Fitting a nanobody to a cytosolic protein from Roseomonas

The surface this nanobody covers is a patch of beta strands and adjoining loops on a cytosolic protein from Roseomonas. It mixes aromatic and aliphatic side chains with a scattering of charged ones. All structures and binding effects here are computed predictions, and none has been measured.

The target, possibly one domain of the full protein: MSAVRCFLDLSTAHLSDEDRALLDACAGHDTGEVLCARTPYGWFVFASEERPEISDTLWGLFQAARGQGCEYLLFDRDAPMLEDFATFEWNA

The starting nanobody: QVQLVESGGGMVQPGGSLRLSCAASGFTTKIKLSSWVRRAPGKGPEWVSTIDDDGGITYYADSVKGRFTISRDNAKNTLYLQMNSLKPEDTALYYCARFTRYPGTSLGAVHWGQGTQVTVSS

A model of the two together, with the target as the first chain:
């Protein structure tokens, strides 16, 4: 296993409720639709090169990470928002 | 030069215990997160446990919750995994992962060790 890999560090505000539910269902499982782990403040997610059954928004973020040479995303509530990507707020 | 060295693996009977260590050196930026990840034969990686930079908040996969304890000693720059009540299903190569962020960017690095083997069998 190589010693170092790059990740894109971004706000959990980029995840819809549906995206969060998907990641929670997959977290900690080696057979889930998305390879990911729960972290104290969000999710660490493998940005697969082949599109899994995920939202257009999440797939766009996978592609953004790959475009910067990163294999992973770290969604962290304390990380900055990316300007060109949708954000979601919970209201109601 | 960043180095992560895992140790403490070995063979143990079901019900036994092991303590894994991951000694870190050469880091020039603050470690944001640390995690243990395991890969069982023929399976993909499973994130076992994660701990934040000051050790106050932890997360565990359901498969190990109540049996494994992650901790860190910042003075020794070492991450630990105490594994109790071991089961054959815990047999895997266990990797240490340490996360850093590049200040002023949206990028970070995850640093991986080479792994330490844990084998649980009668």
């Amino acid at each position: 296993m190589s010693a170092v890999r790059c990740f894109l560090d971004l706000s959990t505000a980029h995840l819809s409720d549906e995206d969060r539910a998907l990641l929670d269902a997959c977290a900690g499982h080696d057979t889930g639709e998305v390879l990911c782990a729960r972290t104290p403040y969000g999710w660490f997610v493998f940005a697969s090169e082949e599109r899994p059954e995920i939202s257009d928004t999440l797939w766009g973020l996978f592609q953004a990470a790959r475009g910067q040479g990163c294999e992973y995303l770290l969604f962290d509530r304390d990380a900055p928002m990316l300007e060109d990507f949708a954000t979601f707020e919970w209201n109601a | 030069q960043v180095q992560l060295v895992e140790s403490g693996g070995g063979m143990v009977q079901p019900g036994g215990s092991l303590r894994l260590s991951c000694a870190a050196s050469g880091f020039t930026t603050k470690i944001k997160l640390s995690s243990w990840v395991r890969r069982a034969p023929g399976k993909g990686p499973e994130w076992v446990s994660t701990i934040d930079d000051d050790g106050g908040i932890t997360y565990y996969a359901d498969s190990v919750k109540g049996r494994f304890t992650i901790s860190r000693d910042n003075a020794k720059n070492t991450l630990y995994l105490q594994m109790n009540s071991l089961k054959p299903e815990d047999t895997a190569l266990y990797y240490c992962a340490r996360f850093t962020r590049y200040p002023g960017t949206s990028l970070g690095a995850v640093h991986w060790g080479q792994g330490t083997q844990v084998t649980v069998s009668s």

Numbering runs sequentially along each chain, without an antibody scheme. At the start, the binder's third loop, CDR3, lies along a target strand: binder Ser106, Gly108, Val110 and the framework's Trp112 make backbone hydrogen bonds with target Asp9, Phe7, Arg5 and Ala3, respectively. CDR1 and CDR2 cover the loop around target Pro40. Each round alters the parent sequence, meaning the best design so far, and is judged against it.

Q: What happens when binder Ile57 goes to Thr and Ala109 to Ser?

A: The pair is expected to hurt, so the parent sequence stays. In CDR2, Thr57 keeps isoleucine's contacts with target Pro40 and Tyr41 and adds a hydrogen bond to Tyr41. Ser109, like alanine, only grazes the target strand. These contacts do not explain the loss.

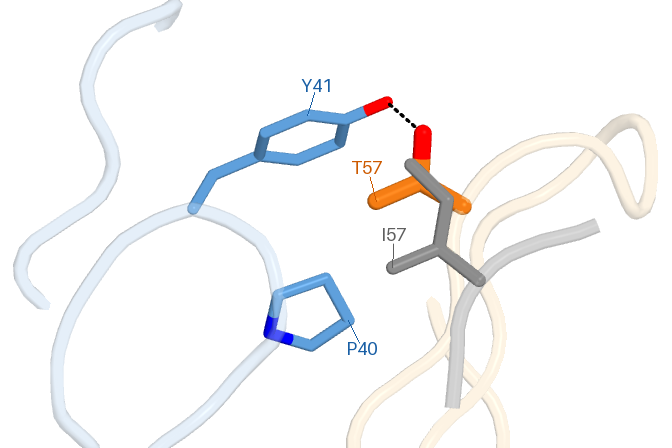
Ile57 to Thr, with the old side chain gray, the new one orange, and target Pro40 and Tyr41 blue. These views use one predicted model apiece and draw its polar contacts as dashes; the text goes by what most predictions agree on, which may be fewer bonds.

Q: How does Val110 to Pro in CDR3 fare?

A: It is a large predicted loss. Valine bonds to the backbone of target Arg5 and rests against Arg5, Phe44 and Tyr72, whereas the proline variant cannot be placed reliably. Proline lacks a backbone NH, so it probably disrupts the strand pairing.

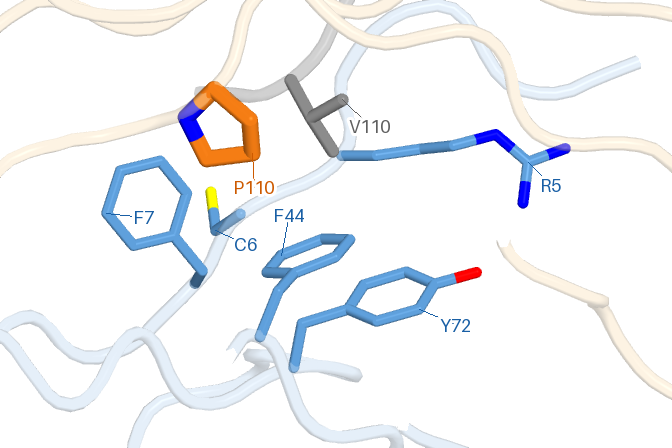
Val110 to Pro beside target Arg5, Phe44 and Tyr72.

Q: What about Leu33 to Ala in CDR1 with Leu107 to Trp in CDR3?

A: Together they are expected to hurt badly. Ala33 gives up leucine's packing against target Thr39, Pro40 and Leu74, while position 107 shifts from target Leu8 to Cys6 and Cys70. Either loss of a hydrophobic fit could be responsible.

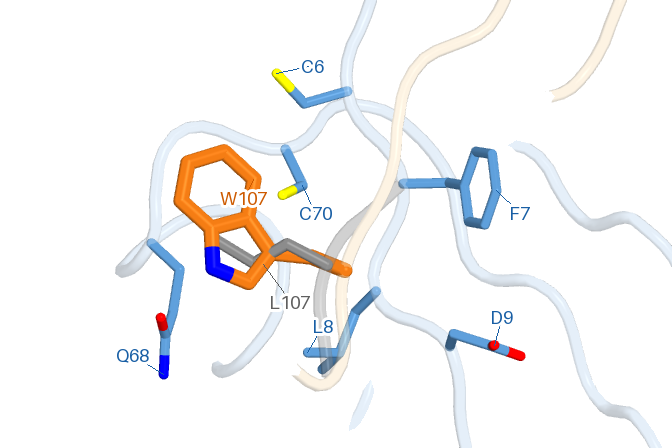
Leu107 to Trp near target Cys6, Leu8 and Cys70.

Q: What does Thr50 to Gln do in CDR2?

A: Predicted binding is about the same, and the change is not kept. Threonine sits against target Thr39 and Pro40, which glutamine merely brushes. Binder Tyr59 gains contact with target Pro40 while binder Leu33 leaves target Leu74, perhaps evening things out.

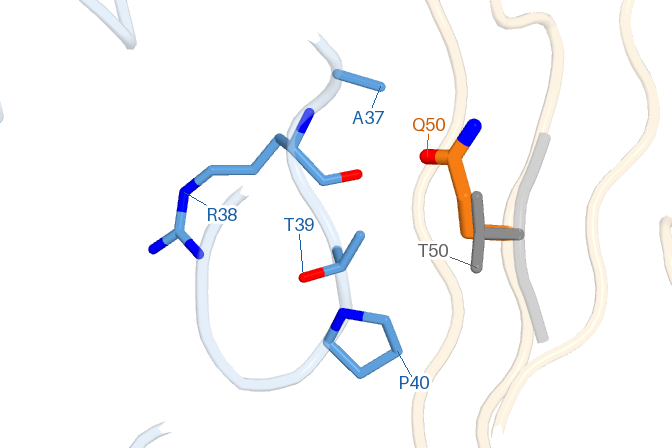
Thr50 to Gln alongside target Ala37 through Pro40.

Q: Suppose CDR3 takes both Arg101 to Tyr and Gly108 to Val?

A: A large predicted loss follows. In the parent sequence, Arg101 forms a salt bridge with target Asp9, and Gly108 pairs with the backbone of target Phe7. The variant has no dependable modelled position, so lost charge pairing and crowding at the strand are only candidate causes.

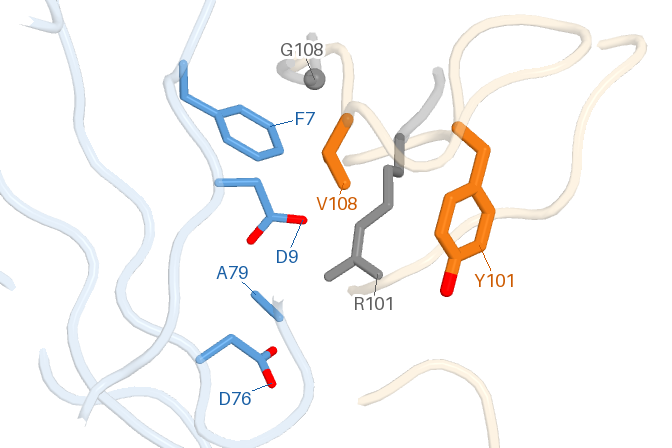
Gly108 to Val and Arg101 to Tyr laid onto the parent's pose, near target Phe7, Asp9 and Asp76.

Q: What comes of binder Val110 to Tyr?

A: This change is expected to hurt. Tyrosine keeps the backbone bond to target Arg5 and the packing against Arg5 and Phe44, but loses Tyr72. The ring may be too bulky to settle where valine does, and a new hydrogen bond from binder Leu4's backbone to target Ser2 apparently fails to compensate.

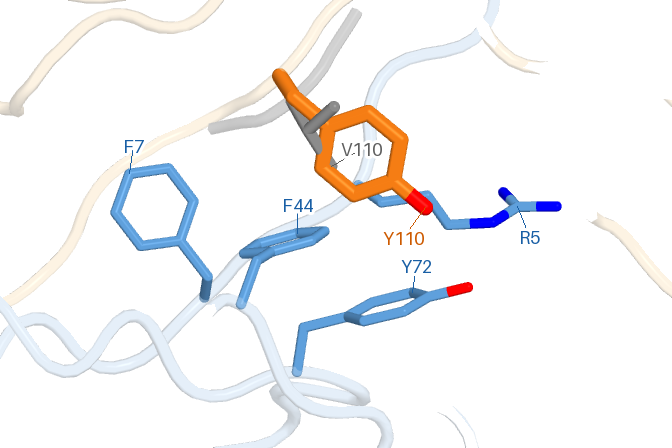
Val110 to Tyr among target Arg5, Phe7, Phe44 and Tyr72.

Q: How do Thr29 to Val and Lys32 to Tyr play out in CDR1?

A: The prediction is essentially unchanged, as is the parent sequence. Position 29 has no lasting target contact either way. Tyr32 still lies against target Leu74 but gives up lysine's salt bridge to Asp76, suggesting that this charge is dispensable.

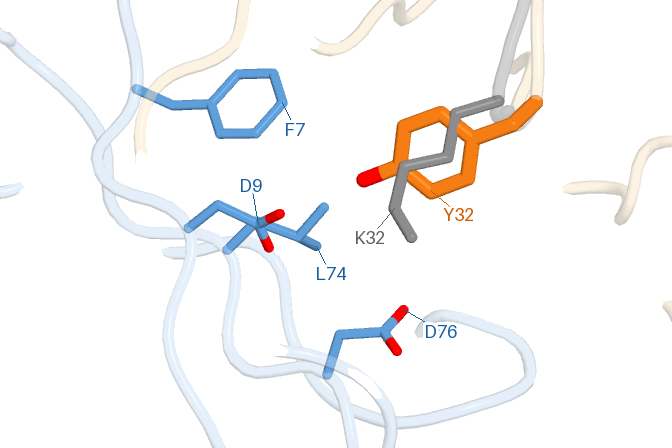
Lys32 to Tyr near target Leu74 and Asp76.

Q: And binder Leu107 to Asp, alone?

A: It is expected to hurt a great deal. Packing against target Leu8 gives way to a hydrogen bond with Gln68. A carboxylate is costly to pull out of water, and that bond probably cannot repay both this cost and the lost hydrophobic contact.

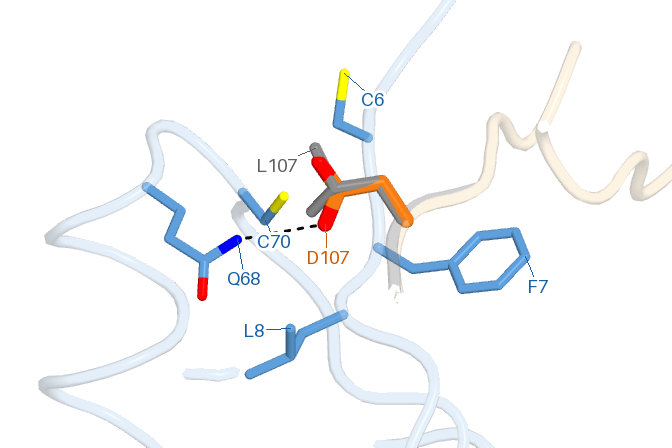
Leu107 to Asp with target Leu8, Gln68 and Cys70.

Q: What is the effect of binder Thr50 to Trp?

A: It is a predicted gain, and Trp50 enters the parent sequence. Tryptophan keeps threonine's contacts with target Thr39 and Pro40, reaches Phe44, and hydrogen bonds to the backbone of Arg38. Its broad ring seems to fill space that threonine and glutamine leave open. Elsewhere, binder Tyr59 and Leu107 pick up target Pro40 and Gln68, respectively, while binder Pro45 loses target Leu35.

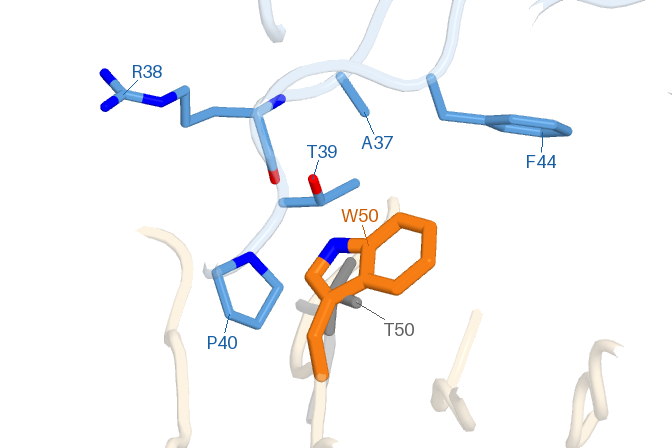
Thr50 to Trp beside target Arg38, Thr39, Pro40 and Phe44.

Q: Where do Asp52 to Leu in CDR2 and Gly108 to Met in CDR3 lead?

A: They lead to a large predicted loss, with no trustworthy placement on the target. Leucine cannot reproduce Asp52's hydrogen bond to target Tyr41, and methionine adds bulk where glycine pairs with target Phe7. Either could be the trouble.

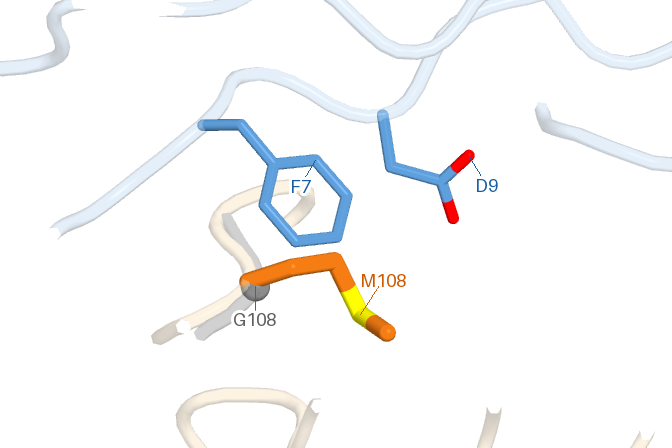
Gly108 to Met next to target Phe7 and Asp9.

Q: What does binder Ala109 to Ser do by itself?

A: It is expected to make little difference and is left behind. Both residues skim target Val4, Arg5 and Phe7, and serine also brushes Cys6. This points to Thr57 as the likelier cause of the first round's loss, though the parent sequence now differs.

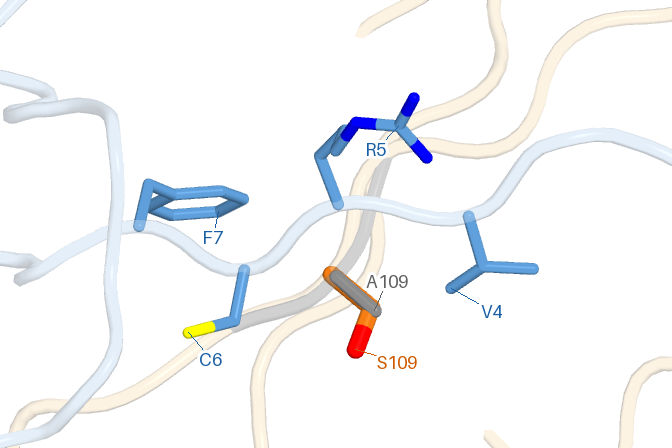
Ala109 to Ser along target Val4 through Phe7.

Q: What if binder Lys32 to Tyr comes with Ser106 to His?

A: The combination is expected to help, and both changes carry forward. Lys32, by now bridging to target Asp9 and Asp76, becomes a tyrosine that leans on Asp76 and hydrogen bonds to it. His106 retains serine's backbone pairing with target Asp9, adds a hydrogen bond to that backbone, and reaches Pro80 and Leu82. Among other shifts, binder Arg101 gains a salt bridge with target Asp76. Histidine's extra reach is a plausible cause, but Tyr32 also makes contacts it lacked in its earlier round, so the credit cannot be divided.

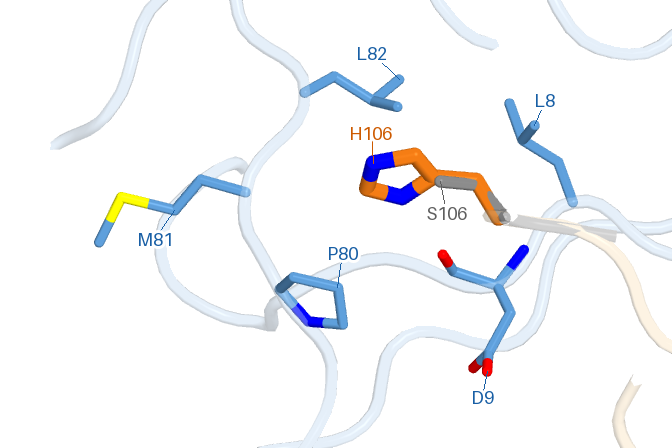
Ser106 to His with target Asp9, Pro80 and Leu82.

Q: How does CDR3 respond to Leu107 to Tyr plus Gly108 to Glu?

A: The predicted loss is large. Leu107 touches the target only lightly in this parent sequence, whereas tyrosine presses against Leu8 and Gln68 and hydrogen bonds to Gln68. Glu108 keeps the backbone bond to target Phe7 but brings its negative charge close to Asp9. That repulsion may outweigh the added contacts.

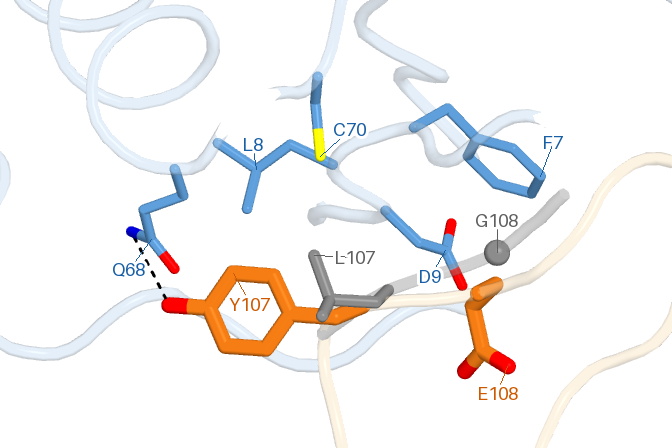
Gly108 to Glu and Leu107 to Tyr near target Phe7, Leu8, Asp9 and Gln68.

Q: What about Phe99 to Leu and Val110 to Ile, also in CDR3?

A: This round brings a predicted gain and a new parent sequence. Leu99 contacts target Phe7 and Phe44, as phenylalanine does. Ile110 preserves the contacts with target Arg5 and Tyr72 and adds Phe44, which valine no longer packs against in the outgoing parent. A smaller residue at 99 and a slightly larger one at 110 may share this aromatic surface better, but neither is tested alone.

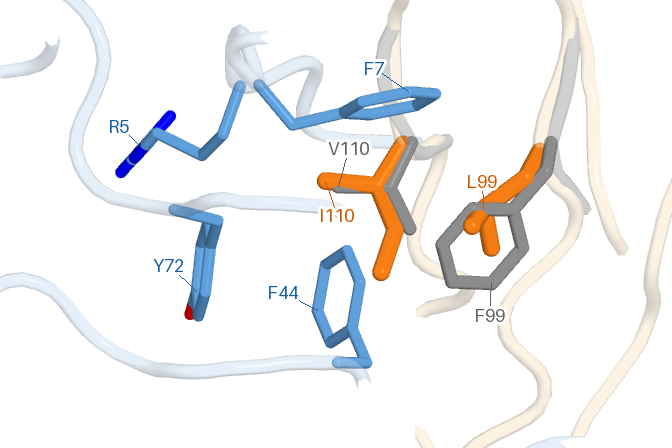
Val110 to Ile and Phe99 to Leu among target Arg5, Phe7, Phe44 and Tyr72.

Q: What follows from Ile31 to Phe, Gly55 to Asp and Thr100 to Val, one in each binder loop?

A: The trio is expected to help, and all three join the parent sequence. Position 31 still has no stable target contact, Asp55 now just grazes target Tyr41, and position 100 stays at the fringe of target Phe7. Binder Leu33 moves from target Leu74 to Tyr41, binder Leu99 takes up Leu74, and binder Ile57 loosens from target Pro40 and Tyr41. The changed residues' own contacts do not explain the gain, which may be indirect.

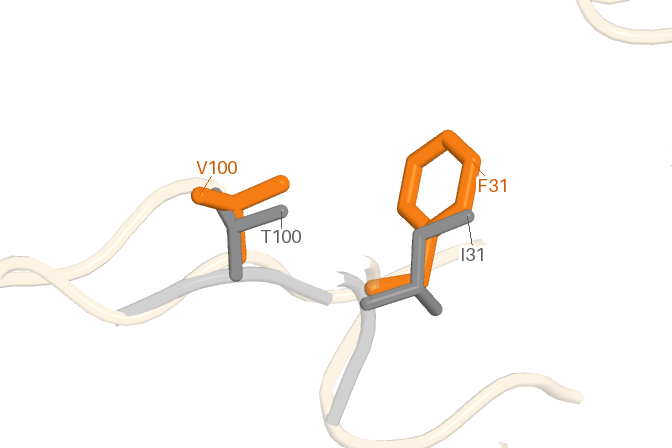
Thr100 to Val and Ile31 to Phe, with no target residue near enough to draw.

Q: How do binder Tyr32 to Asn and Arg101 to Ser fare?

A: They are expected to hurt severely. Asn32 loses tyrosine's hold on target Tyr41, Leu74 and Asp76. Ser101 offers a hydrogen bond to target Asp9 in place of salt bridges to Asp9 and Asp76. Contacts around target Tyr41 also rearrange, but the shorter, neutral side chains probably leave the acidic patch poorly matched.

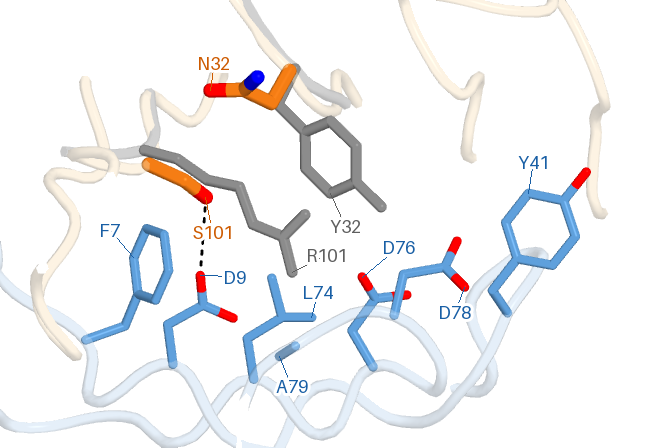
Arg101 to Ser and Tyr32 to Asn near target Asp9, Tyr41, Leu74 and Asp76.

Q: What happens with binder Asp52 to Thr, Ile57 to Pro and Arg101 to Tyr?

A: The result is a large predicted loss. Thr52 and Pro57 both lie against target Pro40 and Tyr41, but aspartate's hydrogen bond to Tyr41 disappears. Tyr101 meets target Phe7 instead of pairing with Asp9 and Asp76. The added packing seems a poor exchange for those polar interactions.

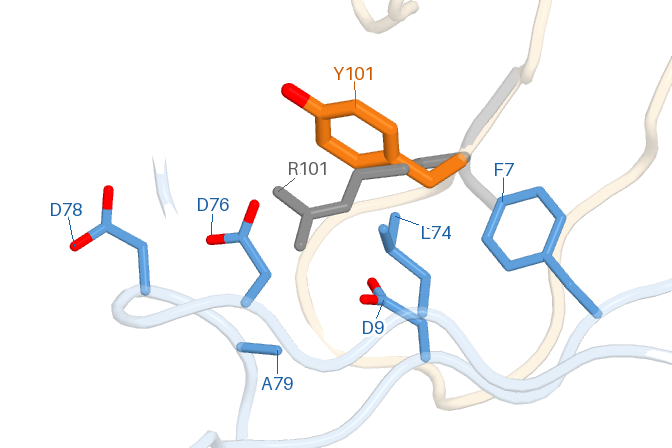
Arg101 to Tyr beside target Phe7, Asp9 and Asp76.

Q: And binder Leu33 to Ile with Arg101 to Tyr and Ile110 to Glu?

A: These changes are expected to hurt greatly. Ile33 only brushes target Thr39 and Pro40, where leucine packs closely, and Tyr101 again forfeits the salt bridges. Glu110 keeps its backbone bond to target Arg5 and its contact with Phe44, but loses the packing against Arg5 and Tyr72. Any of the three could contribute.

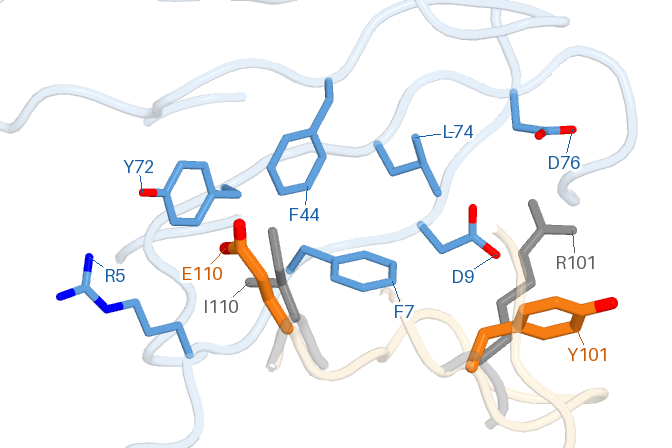
Ile110 to Glu and Arg101 to Tyr with target Arg5, Asp9, Phe44, Tyr72 and Asp76.

The best design overall carries Ile31 to Phe, Lys32 to Tyr, Thr50 to Trp, Gly55 to Asp, Phe99 to Leu, Thr100 to Val, Ser106 to His and Val110 to Ile. It is a large predicted gain over the start, with a confidently modelled interface.

Its sequence: QVQLVESGGGMVQPGGSLRLSCAASGFTTKFYLSSWVRRAPGKGPEWVSWIDDDDGITYYADSVKGRFTISRDNAKNTLYLQMNSLKPEDTALYYCARLVRYPGTHLGAIHWGQGTQVTVSS

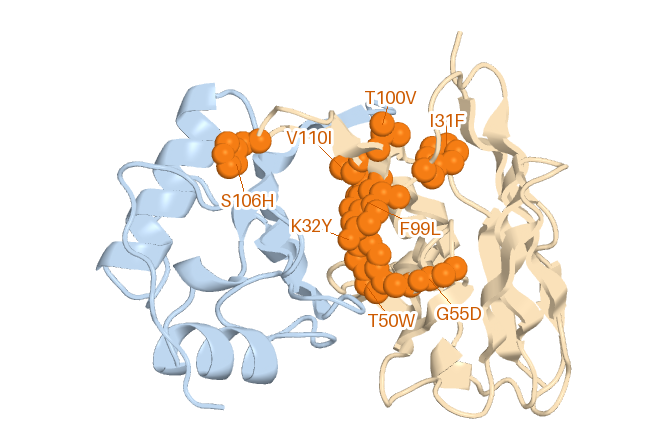
The whole final complex, with the target pale blue, the binder pale orange, and side chains that differ from the start as orange spheres.

The predictions favor a binder whose backbone at positions 106, 108, 110 and 112 pairs with the target from Asp9 back to Ala3. Along that stretch they favor histidine at 106 reaching target Pro80 and Leu82, leucine at 107, glycine at 108, and a medium, branched hydrophobic residue at 110. Target Phe44 is covered by binder Ile110, the aliphatic Leu99 and the large aromatic Trp50, the only change to give a predicted gain alone.

Around that core, the favored design sets binder Leu33 against target Thr39 through Tyr41, with binder Asp52 hydrogen bonding to Tyr41. Target Asp9 and Asp76 are met by the positive charge of binder Arg101, with binder Tyr32 also bonding to Asp76.

The clearest things to avoid are proline or tyrosine at binder position 110 and aspartate at 107, each a predicted loss by itself. Every replacement of binder Leu33, Asp52, Arg101 or Gly108 also comes with a large predicted loss, though always alongside other changes, so the case for keeping each is consistent but less direct.